Designing a minibinder against a Phocaeicola lipocalin-like domain-containing protein

Target: MKKLKIKTYIKLLIILLLINGCEKAPMNNQIEGMWKLEEYTTHEDQITHTCERIYYSIQLWMVEIAEKQGPHGYKSSIGRFIYEENTNKIIMKDFYYRSWTTDNKEATIIEDLKPYGLNNLESIFEIIDINKNNLVLRSDYATLRFTRF

Starting binder: DPEKRKRYDKMFEAFQKFSENIRKNGNPDGFKFDPNNPDQREFAEMMEEEDDPEMQKEFREAVKKGGKAMDEFMMRMYSRLQDYFFAQ

Predicted structure:
């Protein structure tokens, strides 16, 4: 009886540790990675803006937006990436200009976010479609269409 | 330069293993470096062999601070690896 109760308590303790260690998983390997922004369609006027060499990189709880060897000279920014599982929404916020040091984090102004299809300092997206090679995100401002790089 | 390519490939592999380890331990309040974890130790050893002292300093600061500082370092590292790829 004591041996059976002890084994039962050990199993319950293991289950409790698993439950207590269960944080919101970061997005699985479907959404993490480097995504090329092919276009975004602004909802107000239904105009589709074709993008050239614009990339979103999503890793862990971070997102980077950058132009990679493109013609425009757009500034790169890093921000927080949050997946809200309950509502199936993505939040991108707290963007600052990318630098190679942590000594000076300058908040990105909205004008420098707009070339990336963002119109707010905090952007909230619904996931419209996601598969191995495609990602479609919809905010109140625009629908962004990506291919995996 | 083949030797630089070989070092890049090793760094990228170690980075991916480290990123996966952080993902599996998923802690939105902050990641704490564990030197007893084989994948984390492997990445730290690769960073100590790196010829870039500013990158080594940045990594050591991220390990010391943990949490958001490590997340930010990992994104900067990912960006560096991407930039190397595009420069080829």
């Amino acid at each position: 009886m004591k041996k059976l109760k002890i084994k039962t308590y050990i199993k319950l303790l293991i289950i409790l540790l698993l439950i207590n260690g269960c944080e919101k998983a970061p997005m699985n390997n479907q959404i993490e990675g480097m995504w090329k922004l092919e276009e975004y369609t602004t909802h107000e006027d239904q105009i589709t803006h074709t993008c050239e060499r614009i990339y979103y990189s999503i890793q862990l709880w971070m997102v980077e937006i950058a132009e990679k060897q493109g013609p425009h000279g757009y500034k790169s920014s890093i921000g927080r990436f949050i997946y809200e599982e309950n509502t199936n929404k993505i939040i991108m916020k707290d963007f600052y200009y990318r630098s190679w040091t942590t000594d000076n984090k300058e908040a990105t102004i909205i004008e420098d976010l707009k070339p990336y299809g963002l119109n707010n300092l905090e952007s909230i997206f619904e996931i419209i479609d996601i598969n191995k090679n495609n990602l479609v995100l919809r905010s109140d401002y625009a629908t962004l269409r990506f291919t995996r790089f | 330069d083949p030797e630089k390519r070989k070092r890049y490939d090793k760094m990228f592999e170690a980075f991916q293993k480290f990123s996966e380890n952080i993902r599996k331990n998923g802690n939105p309040d902050g990641f704490k470096f564990d030197p007893n974890n084989p994948d984390q130790r492997e990445f730290a050893e690769m960073m100590e062999e790196e010829d870039d002292p500013e990158m080594q300093k940045e990594f050591r600061e991220a390990v010391k601070k943990g949490g958001k500082a490590m997340d930010e370092f990992m994104m900067r590292m990912y960006s560096r690896l991407q930039d190397y790829f595009f420069a080829q």

All structures and effects on binding here are a model's predictions, not measurements.

Step 1. Binder M75, in helix 4, lies against target Q59, M62, V63, E64 and I78. How would you describe the impact of M75A on binding?

Prediction: negligible, most likely. Alanine reaches only target M62 and I78, but the binder repositions and gains contacts at target L60 and R80, which may compensate. The starting design stays.

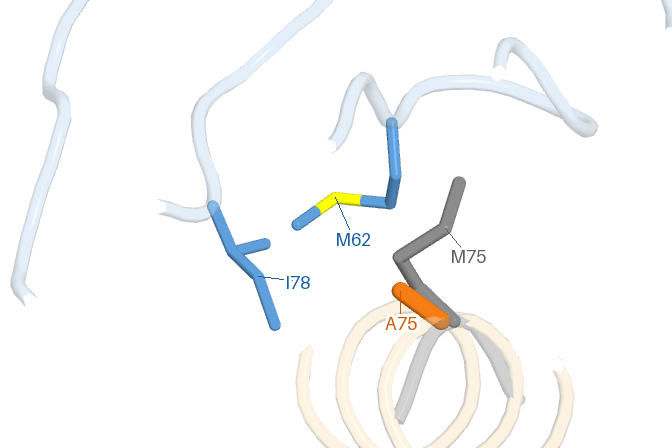
M75A near target M62 and I78, with the old side chain gray, the new one orange and target residues blue. These views use one predicted model apiece and draw its polar contacts as dashes; the text counts only contacts that most of the models share.

Step 2. Binder R76 hydrogen-bonds to the backbone of target loop residue S99. True or false: R76E would boost affinity.

Prediction: false; affinity goes down, and the edit is dropped. The binder moves, leaving glutamate against target I78. Glutamate cannot donate a hydrogen bond as arginine does, a plausible cause.

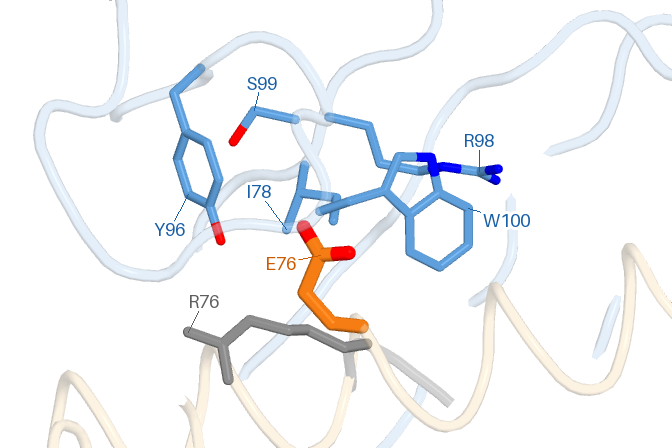
R76E with target I78, R98, S99 and W100.

Step 3. In helix 1, binder F15 touches target Q59, and binder R23 forms a salt bridge with target E32. Does F15K/R23Q/R76Y tighten or loosen the modelled complex?

Prediction: neither, so it is not kept. In a shifted arrangement, the lysine finds no lasting partner and the glutamine only grazes target N29. The tyrosine hydrogen-bonds to the backbone of target W100 and touches T102, perhaps offsetting those losses.

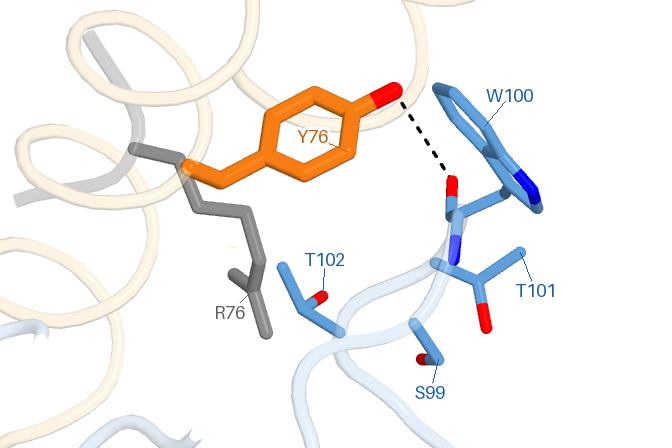
R76Y with target S99, W100, T101 and T102.

Step 4. Binder Y78 rests on target S57 and Q59, binder S79 hydrogen-bonds to target E64 and R98, and binder R80 leans on target W100. Will the target be bound less tightly after Y78R/S79A/R80Q?

Prediction: yes, less tightly, so all three are discarded. The new arginine hydrogen-bonds to target Q59 and the glutamine still meets W100, but alanine gives up the serine's bonds. The binder also slides, and its F86 leaves target Q69. No single edit can be blamed.

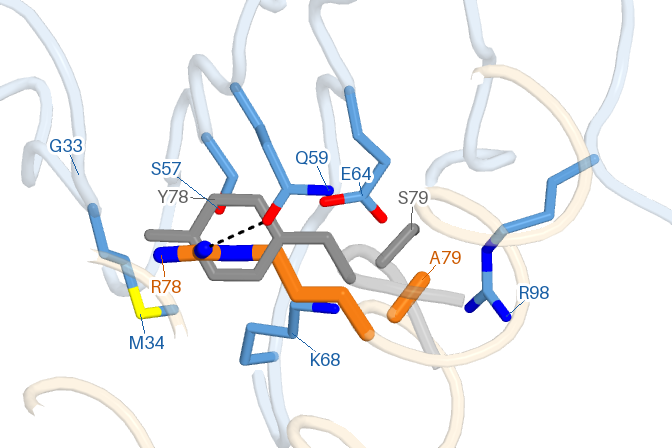
Y78R and S79A with target S57, Q59, E64 and R98.

Step 5. Binder R23 pairs with the negative charge of target E32. Good or bad for binding: R23Y?

Prediction: very bad, and it is rejected. The model cannot place the binder reliably. Since the design with glutamine here held level, the bulky ring may matter more than the lost charge.

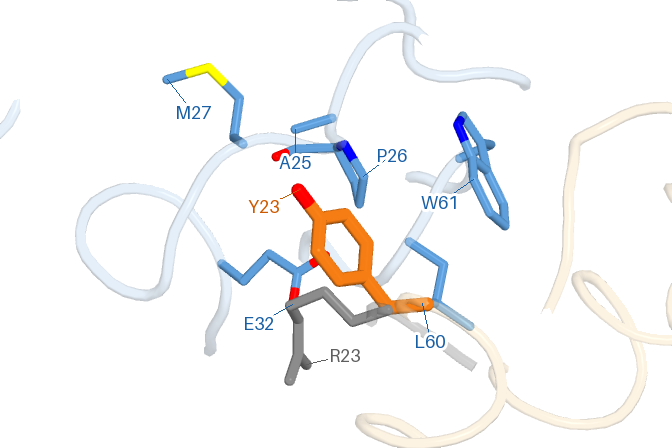
R23Y with target M27, E32, L60 and W61.

Step 6. Binder K68 skims target R80, while binder D71 forms a salt bridge with that arginine and touches target W61 and M62. How would you describe the impact of K68W/D71L?

Prediction: positive, most likely, making this the best design so far. Tryptophan lies against target W61, M62 and R80, and leucine against L60, W61 and M62. Covering this greasy patch probably outweighs the lost salt bridge, though the credit belongs to the pair.

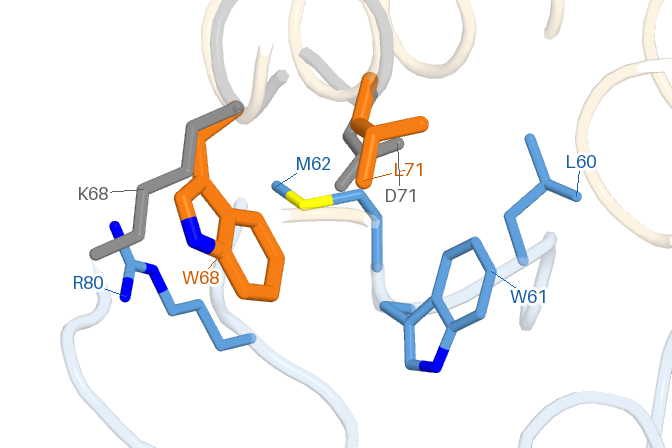
K68W and D71L with target L60, W61, M62 and R80.

Step 7. Binder I22 touches target L60, and binder K65 has no regular partner. Binder Q82 touches target M34 and hydrogen-bonds to target S57 and K68. True or false: I22L/K65Y/Q82F would raise affinity.

Prediction: false; affinity falls sharply, and the edits are dropped. The binder shifts, with leucine still on target L60 and tyrosine unengaged. Phenylalanine keeps target M34 but cannot make glutamine's hydrogen bonds, one possible cause.

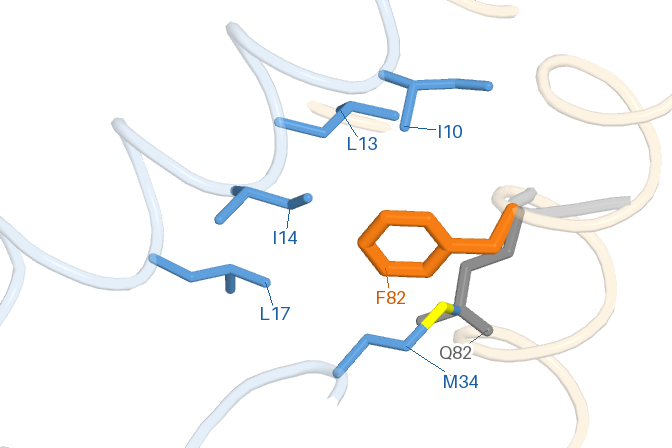
Q82F with target I10, L13, I14, L17 and M34.

Step 8. Binder R23 meets target M27, L60 and E32, binder Q82 bonds to target S57 and K68, and binder D83 forms salt bridges with target K68 and R98. Does R23F/Q82M/D83I tighten or loosen the modelled complex?

Prediction: it loosens the complex greatly and is set aside. No trustworthy arrangement emerges. Each edit removes a polar group from charged partners, and step 5 suggests the ring at position 23 could be enough by itself.

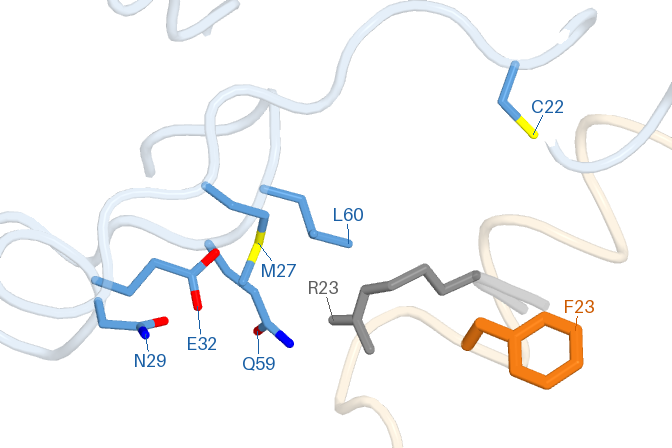
R23F with target M27, N29, E32 and L60.

Step 9. Binder Y78 sits on target S57 and Q59, binder Q82 meets target M34, S57 and K68, and binder A87 brushes target Q69. Will the target be bound less tightly after Y78R/Q82D/A87S?

Prediction: no, more tightly, and this becomes the best design so far. Arginine touches target G33 and hydrogen-bonds to Q59, which also gains a bond from binder Q16. Aspartate stays on target M34, despite the like charge of E64 nearby, and serine changes little. The bonds to Q59 may explain the gain, but Y78R also appeared in step 4, so context seems to matter.

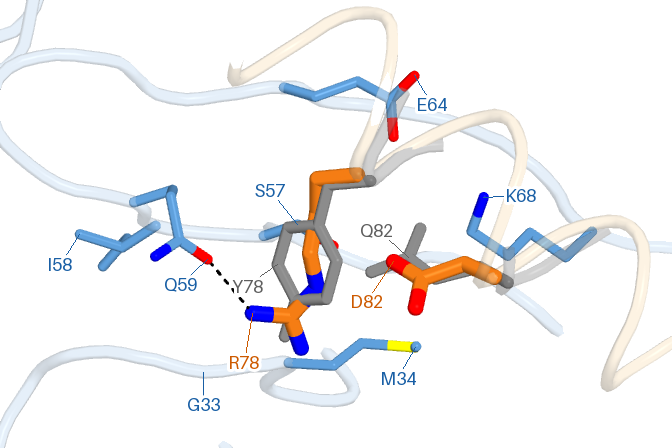
Y78R and Q82D with target G33, M34, Q59 and E64.

Step 10. Binder R78 now touches target G33 and bonds to Q59. Good or bad for binding: R78F?

Prediction: very bad, so arginine stays. The model finds no convincing placement. The original tyrosine was workable, so the trouble is probably the lack of a polar tip more than the ring itself.

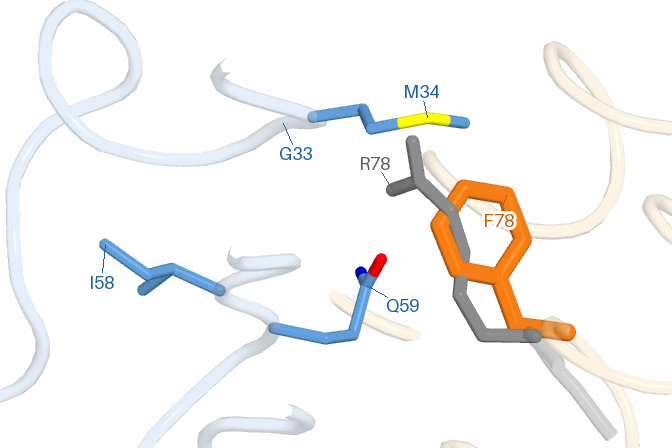
R78F with target G33, M34, I58 and Q59.

Step 11. Binder F86, near the end of helix 4, spreads over target M34, Y55, K68, Q69 and F149, and its backbone bonds to Q69. How would you describe the impact of F86A?

Prediction: positive, most likely, giving a new best design so far. Alanine touches target K68, and its backbone hydrogen-bonds to target R53. Binder F85 eases off target F149, while binder R23 settles against L60. With so much contact lost, the gain is hard to explain; perhaps the helix end seats more easily.

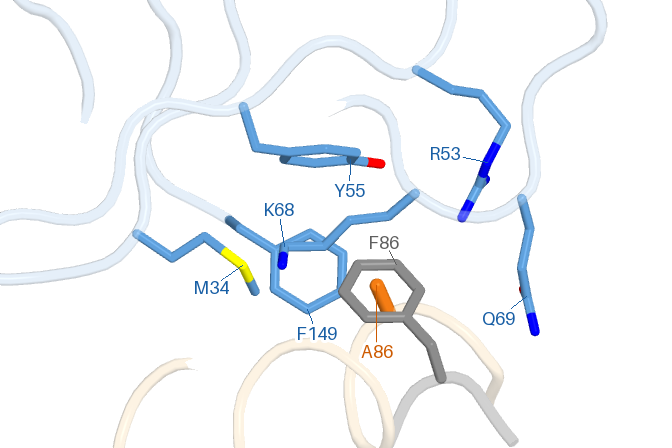
F86A with target M34, R53, Y55, K68, Q69 and F149.

Step 12. Binder E58, in helix 3, touches target T101, and binder F85 lightly brushes target F149. True or false: E58L/F85H would boost affinity.

Prediction: false; affinity drops steeply, and neither edit is kept. Leucine only grazes target W100, and histidine holds nothing. Elsewhere some contacts form, while the bonds from binder Q16 to target Q59 and binder S79 to target R98 disappear. These changes do not clearly explain so large a fall.

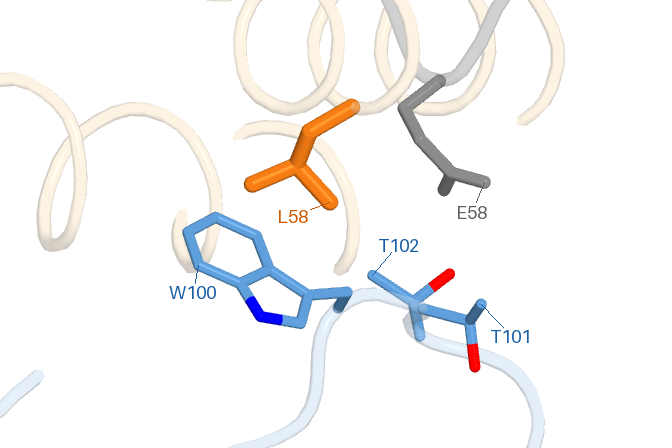
E58L with target W100, T101 and T102.

Step 13. Binder F15 rests on target Q59, and binder A69 makes no lasting contact. Does F15Y/A69K tighten or loosen the modelled complex?

Prediction: neither, so the best design so far stands. Tyrosine keeps the Q59 contact and lysine hydrogen-bonds to target T102, but binder E72 leaves target M62. The gain and loss may cancel.

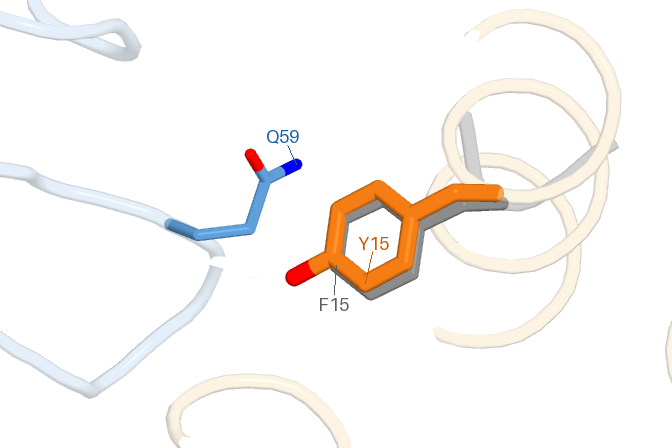
F15Y with target Q59.

Step 14. Binder G26, in a loop, just reaches target W61, and binder M75 covers target Q59, M62, V63, E64 and I78. Will the target be bound less tightly after G26V/M75N?

Prediction: yes, much less tightly, and the pair is discarded. Valine finds no partner. Asparagine touches target M62 and bonds to E64 and R98, but the binder shifts and its Q16 and R78 lose target Q59. Alanine was tolerated at 75, so lost bulk alone is an unlikely cause. A polar group in this largely greasy site, or a loop deprived of flexible glycine, could be responsible.

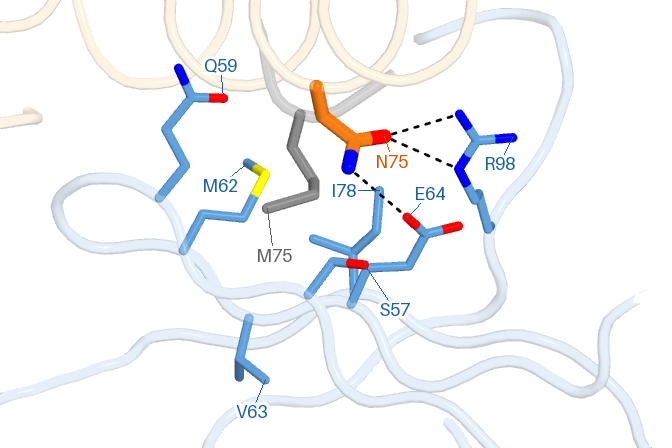
M75N with target Q59, M62, V63, E64, I78 and R98.

Step 15. Binder S79 hydrogen-bonds to target E64 and R98. Good or bad for binding: S79A?

Prediction: neither good nor bad, and serine stays. Alanine loses both bonds and touches target W100. Such bonds may be worth little because water can supply alternatives.

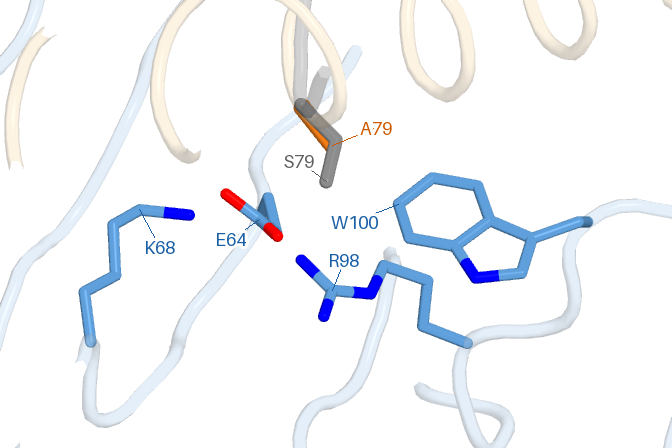
S79A with target E64, K68, R98 and W100.

Step 16. Binder S19 hydrogen-bonds to target Q59, binder E58 touches target T101, and binder S79 bonds to target E64 and R98. How would you describe the impact of S19A/E58S/S79A?

Prediction: negligible, most likely, and the edits are not kept. Binder A19 skims target Q59 and L60, binder S58 loses contact, and binder A79 rests against target E64 and R98. The original interactions appear dispensable.

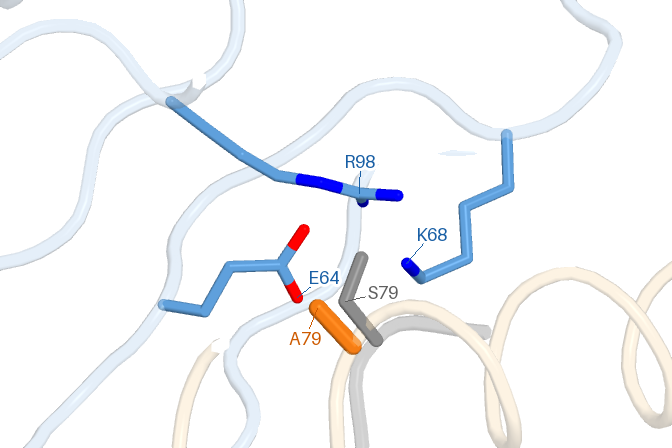
S79A with target E64, K68 and R98.

The best design overall comes from step 11 and carries K68W/D71L/Y78R/Q82D/F86A/A87S. It is predicted to bind far better than the start, with a confidently modelled interface.

Final binder: DPEKRKRYDKMFEAFQKFSENIRKNGNPDGFKFDPNNPDQREFAEMMEEEDDPEMQKEFREAVKKGGWAMLEFMMRMRSRLDDYFASQ

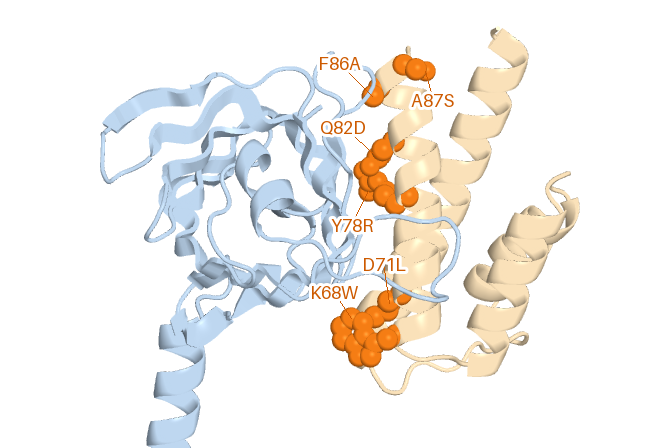
The whole final complex, with the target pale blue, the binder pale orange and side chains that differ from the start as orange spheres.

The predictions favor an interface carried by binder helix 4, supported by helix 1. Large hydrophobic side chains at binder 68 and 71 suit target L60, W61 and M62, with methionine at 75 alongside. Arginine at binder 78 supplies a polar tip for target Q59. The favored design keeps polar groups at binder 82 and 83, facing target S57, K68 and R98, and arginine at binder 23, opposite target E32. A small residue is preferred at binder 86, while the serine hydrogen bonds at 19 and 79 look optional.

The predictions argue against aromatic rings at binder 23, glutamate at 76 and phenylalanine at 78. Hydrophobic residues at binder 58, 82 or 83, histidine at 85, asparagine at 75 and valine at 26 also warrant caution, though each was tried only alongside other edits.